A nanobody against a DUF6129 family protein

The surface this nanobody covers runs from a helix rich in polar side chains, across a loop of proline and glycine, and onto strands bearing greasy residues. It belongs to a DUF6129 family protein from Aliagarivorans, and our sequence may be just one domain. All the structures and binding effects that follow are predicted by computation, and none has been measured.

The target is: MSMRNTPIESQLLEKLVLEISAKPEEAAIQQLRQHYPGLPMIVCSEDDMFEREPFQTHEGFDLHLMARSMGCARLTHQLESAAGVIIALHEEE

The starting nanobody is: EVQLVESGGGLVQAGGSLRLSCVASGIPYRITNMAWYRQPPGNERDWVATITSRGTFYADSVKGRFTVSRDNAKNTLYLQMNSLEPEDTATYYCWDDLNMIWGQGTLVTVSS

Here is the predicted structure of the unmutated complex.
């Protein structure tokens, strides 16, 4: 049984983005799971997303949305369909 | 389709150790990002540990005592729990980020 089958609400996403922006590093992001139980959070490098256009671009990371489609996850640009997030970290220069 | 089945729970004395397993079925070939959560009696589900291709990550309350690992050939996620305390009493669930699913849970009871 999944506790997070509903689409992500905009207020939840706004809060999550603010918390990621405070410290856009994988260890800190994984700690956020304490506040978002069951929210799919995949952290990767921006290079892992290749040419895929993000839902949002922020300082230090890009945000992509995942939706469930026919029993699997797929990317979406529609927040009302989003069930999880991918946080693609920018490389430091 | 995709299912996660936890096992290994039980009754254990404080200070003891226990290893939980989570077998994933229906997932293509490799375990993706996986996590352990726990739900103490009467409380919310709390994050415990996550394993990714980049590393392992732990809640502060379990660092140094718990170790998450996986065996990709067996599609199995493990949680080694050492130095157990009564506060570790909970139903433990595994979670898969990609498929957005929970397991059914396995109960761990730590007695004084």
């Amino acid at each position: 049984m999944s506790m997070r089958n509903t689409p992500i609400e905009s207020q939840l996403l706004e809060k999550l983005v603010l918390e990621i922006s405070a410290k856009p590093e994988e260890a800190a992001i994984q700690q956020l799971r304490q506040h978002y139980p069951g929210l799919p959070m995949i952290v990767c490098s921006e290079d892992d997303m290749f040419e895929r256009e993000p839902f949002q671009t922020h300082e230090g990371f890009d945000l992509h949305l995942m939706a469930r489609s026919m029993g699997c996850a797929r990317l979406t640009h529609q927040l009302e369909s989003a069930a999880g997030v991918i946080i693609a970290l920018h490389e430091e220069e | 389709e995709v299912q996660l089945v936890e096992s290994g729970g039980g009754l254990v004395q404080a200070g003891g150790s226990l290893r939980l397993s989570c077998v994933a079925s229906g997932i293509p070939y490799r375990i993706t990002n996986m996590a352990w959560y726990r739900q103490p009696p009467g409380n919310e589900r709390d994050w415990v540990a996550t394993i990714t291709s980049r590393g392992t990550f732990y809640a502060d309350s379990v660092k140094g005592r718990f170790t998450v690992s996986r065996d990709n050939a067996k599609n199995t996620l493990y949680l080694q729990m050492n130095s157990l305390e009564p506060e570790d009493t909970a139903t433990y669930y595994c979670w898969d980020d990609l498929n957005m699913i929970w397991g059914q849970g396995t109960l761990v009871t730590v007695s004084s």

Numbering is sequential along each chain, with no antibody scheme. Edited residues are always the binder's, and the partners they touch are the target's. Each variant is built on the running best and compared with it, and its edits are kept only if it improves on it.

We begin in CDR3 with Met100 to Phe. The methionine rests against the target's Pro40, Met66, Arg68 and Ala83. The edit is computed to be unfavorable. The binder shifts, and the ring reaches only Met66 and Ala73. With these neighbors, a rigid ring probably follows the surface less well than a flexible chain.

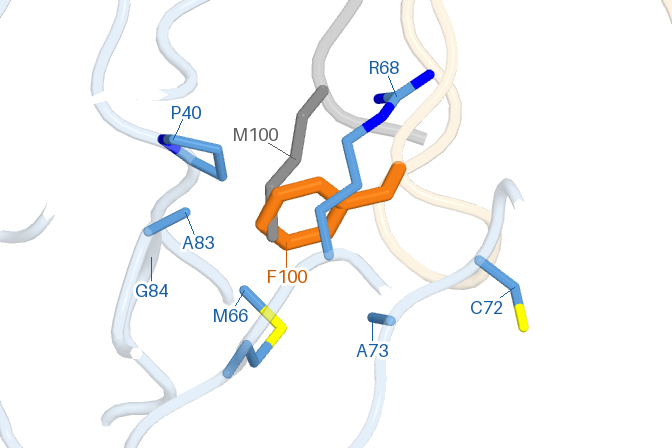
Met100 to Phe near the target's Pro40, Met66 and Ala73, with the old side chain gray, the new one orange and target residues blue. The close-ups each come from a single predicted structure, whose polar contacts are dashed; a bond that most other predictions lack is treated as absent in the text.

Now take Phe57 to Leu, Asp97 to Thr and Asn99 to Lys together. Phe57, in CDR2, lies on the target's Glu26, Ala27 and Gln30. Asp97 forms a salt bridge with Arg33, hydrogen-bonds to the Met41 backbone and touches Ile42, while Asn99 has a backbone hydrogen bond with Arg68. This variant is computed to be strongly unfavorable, and no reliable binding arrangement emerges. Removing an acid and adding a base near target arginines may hurt, but the edits cannot be separated.

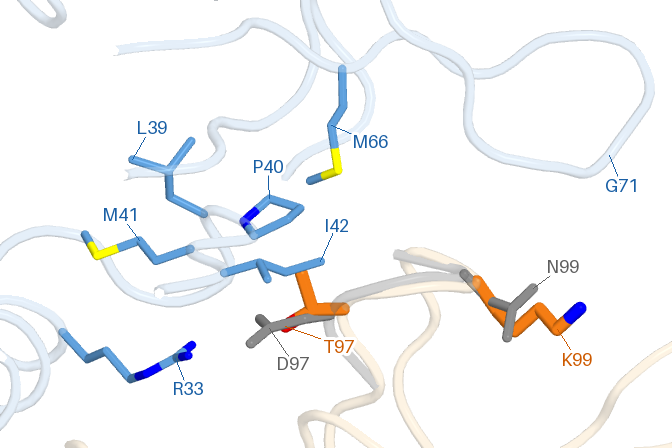
Asp97 to Thr and Asn99 to Lys, laid onto the earlier pose near the target's Arg33, Met41 and Ile42.

Next is Asn99 to Thr alone, at the residue linked to Arg68 through a backbone hydrogen bond. The change is computed to be unfavorable. Threonine touches Cys72 instead, and the binder's Trp47 and Thr50 lose packing on the target helix. New backbone bonds elsewhere apparently do not compensate.

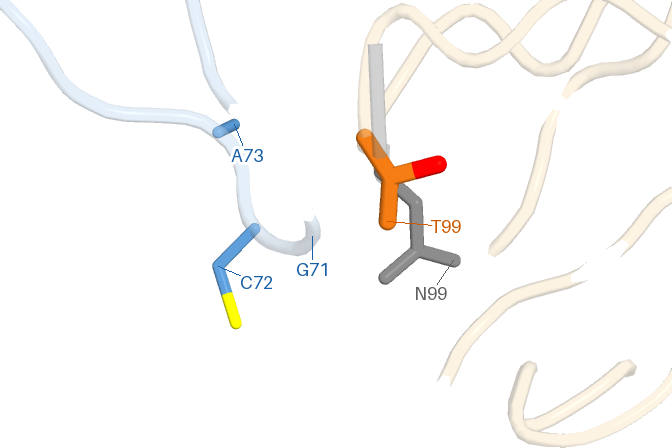
Asn99 to Thr beside the target's Gly71, Cys72 and Ala73, with the old binder laid onto the new pose.

Ile101 to Trp enlarges a CDR3 residue that has no consistent partner. It is computed to be unfavorable. The indole finds Gly71, but the binder moves and its Trp47 leaves Gln31. A glycine probably offers too little surface to repay that disturbance.

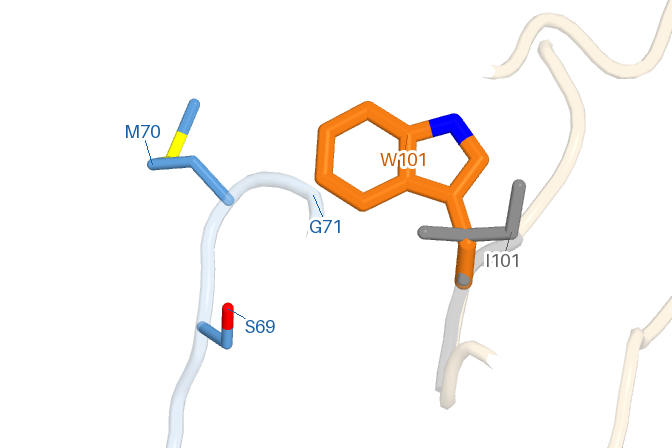
Ile101 to Trp near the target's Ser69, Met70 and Gly71, with the old binder laid onto the new pose.

Another variant combines Asn33 to Tyr, Thr50 to Ser and Phe57 to Ile. The binder's Asn33, in CDR1, grazes Met41, Ile42 and Val43. Thr50, in CDR2, touches Gln30 and hydrogen-bonds to the target's Arg33, and Phe57 covers the helix. Together they are computed to be strongly unfavorable. The model cannot place the binder with confidence, and no one edit can be blamed.

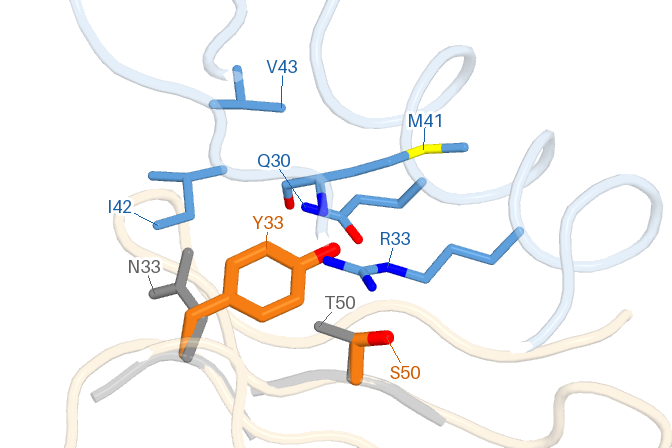
Asn33 to Tyr and Thr50 to Ser, laid onto the earlier pose near the target's Gln30, Arg33 and Ile42.

Trp95 to Thr replaces a CDR3 ring that sits against the target's Gly38 and Pro40. This is computed to be unfavorable. Threonine makes no lasting contact, and the binder shifts. Aromatic faces pack well on proline, and a short side chain likely leaves that space empty.

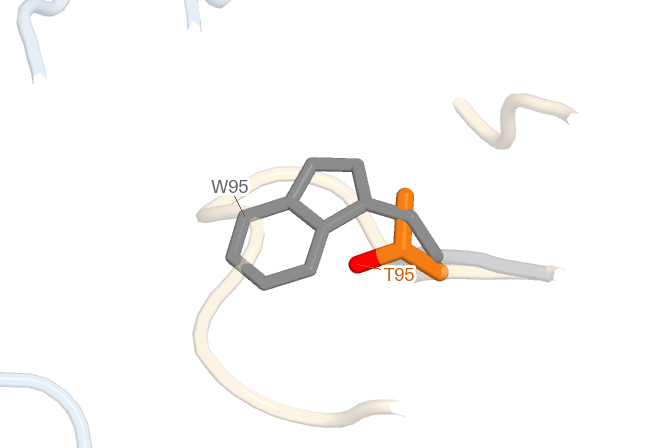
Trp95 to Thr, with the old binder laid onto the new pose and no target residue close enough to draw.

Phe57 to Tyr adds a hydroxyl to the ring on Glu26, Ala27 and Gln30. The effect is computed to be about neutral, so phenylalanine stays. Tyrosine keeps Ala27 and Gln30. As the binder shifts, its Tyr37 gains a bond to the Met41 backbone while Asp97 loses its salt bridge, and such trades may cancel.

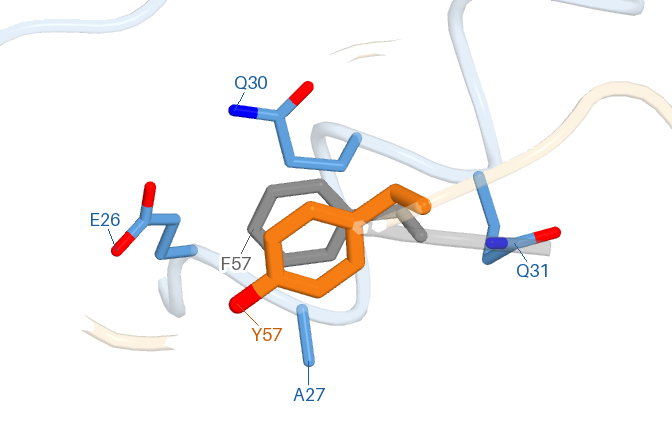
Phe57 to Tyr against the target's Glu26, Ala27, Gln30 and Gln31.

Ala59 to Arg lengthens a CDR2 residue that only brushes the target's Gln31. The edit is computed to be favorable, and this variant becomes the running best. Arginine lies against Gln34. The binder resettles, with framework residues Glu44 and Arg45 meeting Gly38 and Asp60 making a backbone bond with Gln34, although some earlier packing goes. Longer reach may help, but several of those contacts also appear in unfavorable variants.

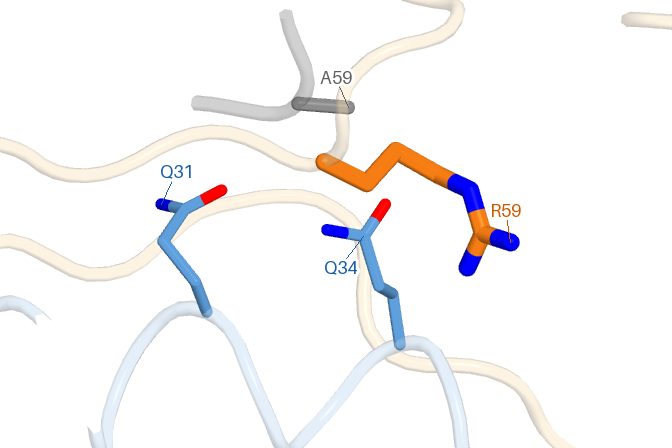
Ala59 to Arg beside the target's Gln31 and Gln34.

Arg59 to Lys keeps the charge of the residue now lying on Gln34. It is computed to be favorable, so lysine is carried forward. It only skims Gln31 and Gln34, but the binder's Asn33 now packs on Ile42, Tyr37 on Pro37 and Trp47 on Gln31, while Glu44 leaves the target loop. Lysine's own contacts do not explain the gain, which may come from how the whole binder sits.

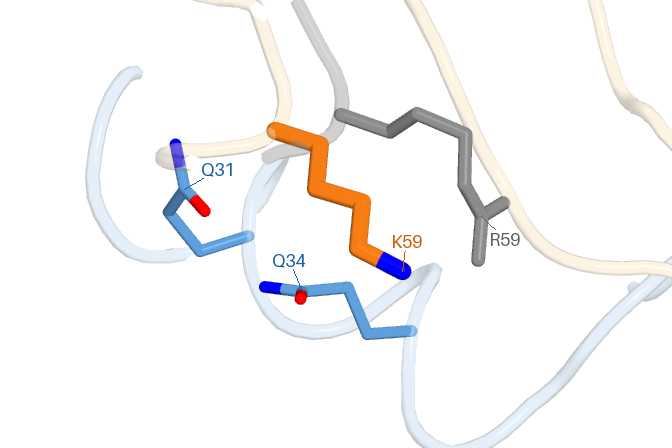
Arg59 to Lys beside the target's Gln31 and Gln34.

Ala35 to Asp puts an acid at a CDR1 position with no regular target contact. The result is computed to be strongly unfavorable. Aspartate does form a salt bridge with the target's Arg33, but the binder shifts and loses the packing that Asn33, Tyr37 and Trp47 had just gained. In this setting, the bridge may not repay the cost of burying a charge near Asp97.

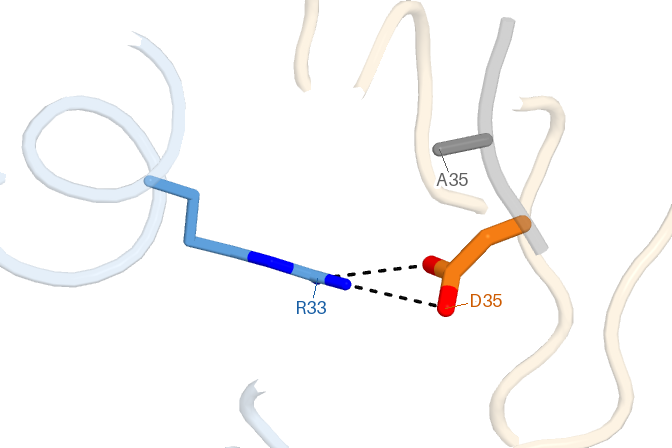
Ala35 to Asp next to the target's Arg33.

Consider Thr50 to Tyr, Trp95 to Phe and Leu98 to Phe. Thr50 now hydrogen-bonds to the target's Gln30 and Arg33, Trp95 rests on Pro40, and Leu98 on Ile42. The set is computed to be strongly unfavorable, leaving no trustworthy model of the complex. Crowding at position 50 is plausible, though any of the edits could contribute.

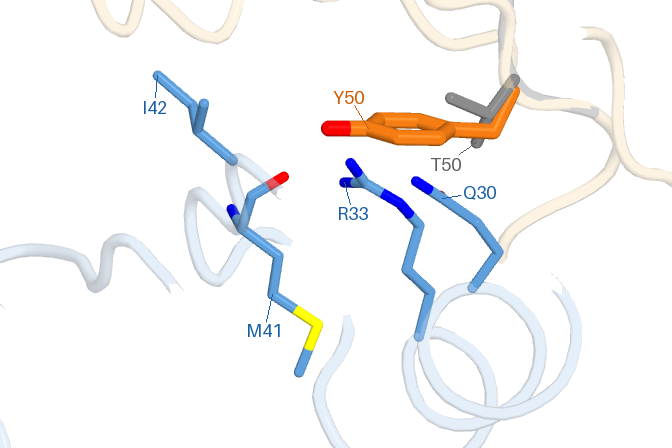
Thr50 to Tyr, laid onto the earlier pose near the target's Gln30 and Arg33.

Asp97 to Glu extends the acid that engages the target's Arg33, Met41 backbone and Ile42. This edit is computed to be unfavorable. Glutamate keeps all those partners, but the binder's Thr50 loses its hydrogen bond to Gln30. The extra length may strain this arrangement, though the contacts say little.

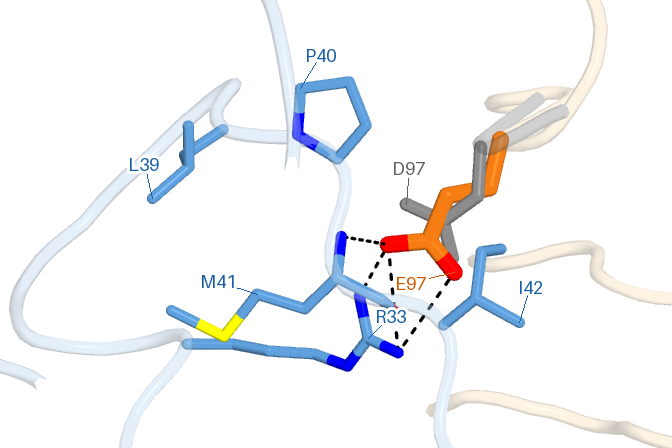
Asp97 to Glu among the target's Arg33, Met41 and Ile42.

Now Ala35 to Asp, Asp97 to Glu and Met100 to Phe arrive together. Ala35 has no steady partner, Asp97 holds Arg33, Met41 and Ile42, and Met100 touches Pro40, Met66, Arg68 and Ala83. The combination is computed to be favorable and becomes the running best, although each edit alone was a setback, the phenylalanine on an earlier design. In a shifted pose, both acids pair with the target's Arg33, and the binder's Tyr37 hydrogen-bonds to it. Phe100 settles among Ile42, Met66, Ala73, Arg74, Leu75 and Ile86. The shift plausibly suits the ring and the acids at once, so the credit belongs to the set.

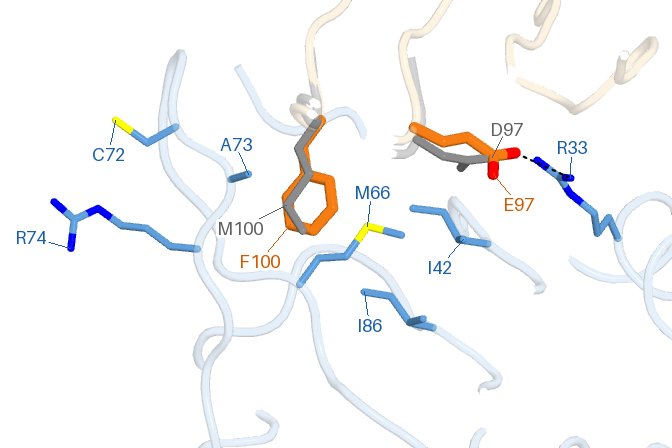
Met100 to Phe and Asp97 to Glu near the target's Arg33, Ile42, Met66 and Ile86, with the old binder laid onto the new pose.

Thr50 to Phe removes a hydroxyl that bonds to the target's Arg33. It is computed to be strongly unfavorable, and the prediction finds no convincing pose. A large ring cannot make that bond and probably crowds the arginine.

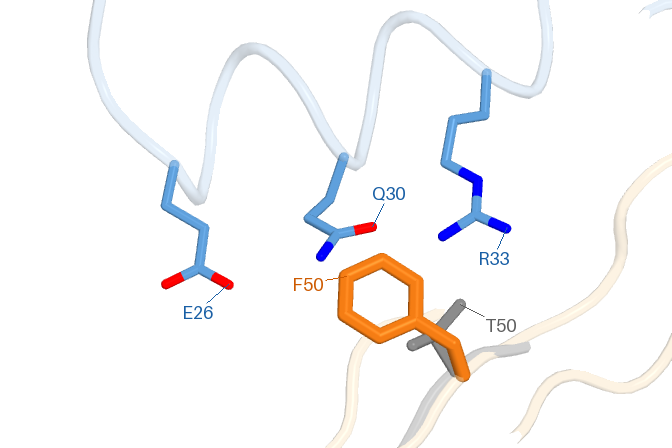
Thr50 to Phe, laid onto the earlier pose near the target's Glu26, Gln30 and Arg33.

Arg54 to Tyr changes a CDR2 residue that packs on Glu26 and forms a salt bridge with it. The exchange is computed to be roughly neutral, and arginine remains. Tyrosine has no stable partner, and the binder's Phe57 also lets go of Glu26. That bridge seems to contribute little, perhaps because water competes for it.

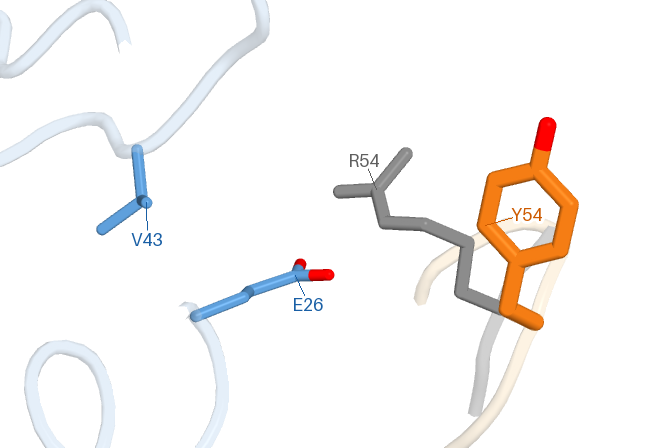
Arg54 to Tyr near the target's Glu26 and Val43.

Asn33 to Ile alters a binder residue that now just grazes Val43. The edit is computed to be strongly unfavorable, with no dependable placement on the target. So faint a contact does not explain this. A branched, nonpolar side chain might disturb CDR1 or the nearby acids.

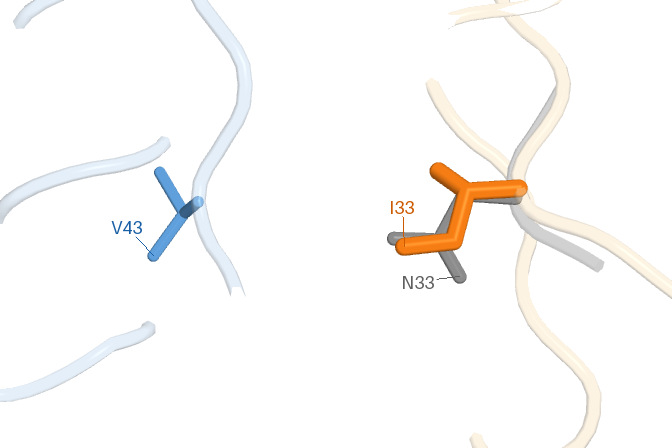
Asn33 to Ile, laid onto the earlier pose near the target's Val43.

We turn to Thr52 to His, Lys59 to His and Phe100 to Glu. Thr52 lightly meets Glu26 and Gln30, Lys59 now rests on Gln34, and Phe100 fills the greasy patch around Met66. This variant is computed to be strongly unfavorable. The binder docks differently, with His52 at Lys15 and Glu19, His59 at Glu9, and Glu100 at Gln34. A charge would suit the greasy patch poorly, but the histidines may share responsibility.

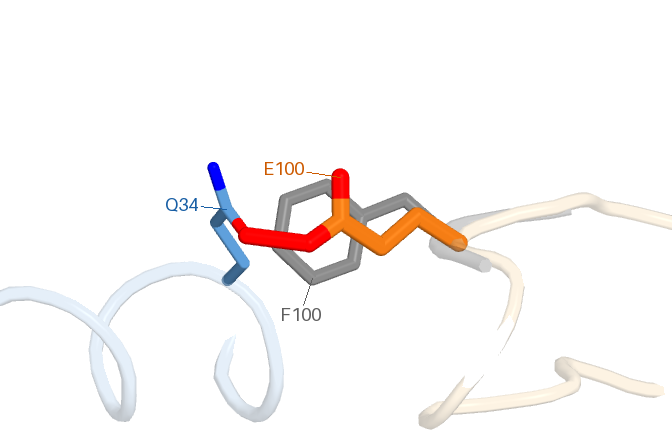
Phe100 to Glu near the target's Gln34, with the old binder laid onto the new pose.

Then come Tyr29 to Ser, Ile31 to Leu and Asn99 to Thr. The two CDR1 residues have no consistent partners, and Asn99 now only skirts Cys72 and Ala73. The variant is computed to be about neutral and is not kept. Ser29 and Leu31 still make no steady contact, Thr99 brushes Gly71 and Cys72, and a shift trades contacts elsewhere. Threonine may cost less here because the Arg68 bond is already gone, though the other edits could mask its effect.

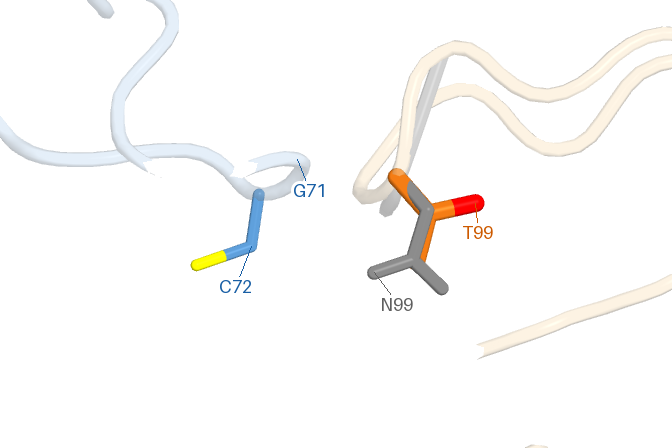
Asn99 to Thr near the target's Gly71 and Cys72, with the old binder laid onto the new pose.

The overall best therefore carries Ala35 to Asp, Ala59 to Lys, Asp97 to Glu and Met100 to Phe. It is computed to be far more favorable than the start, with a confidently modelled interface.

Its sequence is: EVQLVESGGGLVQAGGSLRLSCVASGIPYRITNMDWYRQPPGNERDWVATITSRGTFYKDSVKGRFTVSRDNAKNTLYLQMNSLEPEDTATYYCWDELNFIWGQGTLVTVSS

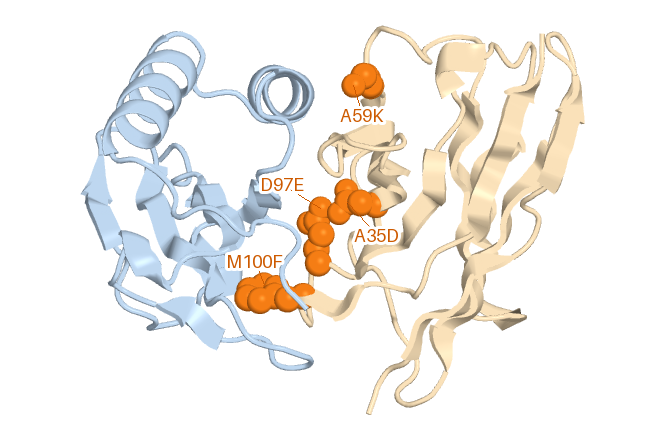
The final complex, with the target pale blue, the binder pale orange and side chains that differ from the start as orange spheres.

So what does this target want? The predictions favor a polar cradle for its Arg33, made of the binder's Asp35 and Glu97, Tyr37 and a small Thr50. They favor Phe100 in the hydrophobic patch around Ile42, Met66, Leu75 and Ile86, but the ring and the two acids help only as a set in these variants. They also favor a large aromatic at 95 over Pro40, phenylalanine or tyrosine at 57 on the helix, and a long basic residue at 59 near Gln34, preferably lysine. The binder's framework supports all this, with Trp47 and Asp60 on the helix and Glu44 and Arg45 at Gly38.

The predictions argue against a bulky ring at binder position 50, isoleucine at 33, tryptophan at 101, threonine at 95, an isolated change to aspartate at 35 and, less certainly, a charge at 100. A salt bridge to the target's Glu26 appears optional. Above all, they favor judging neighboring edits together, because a side chain that fits poorly in one pose can belong in another.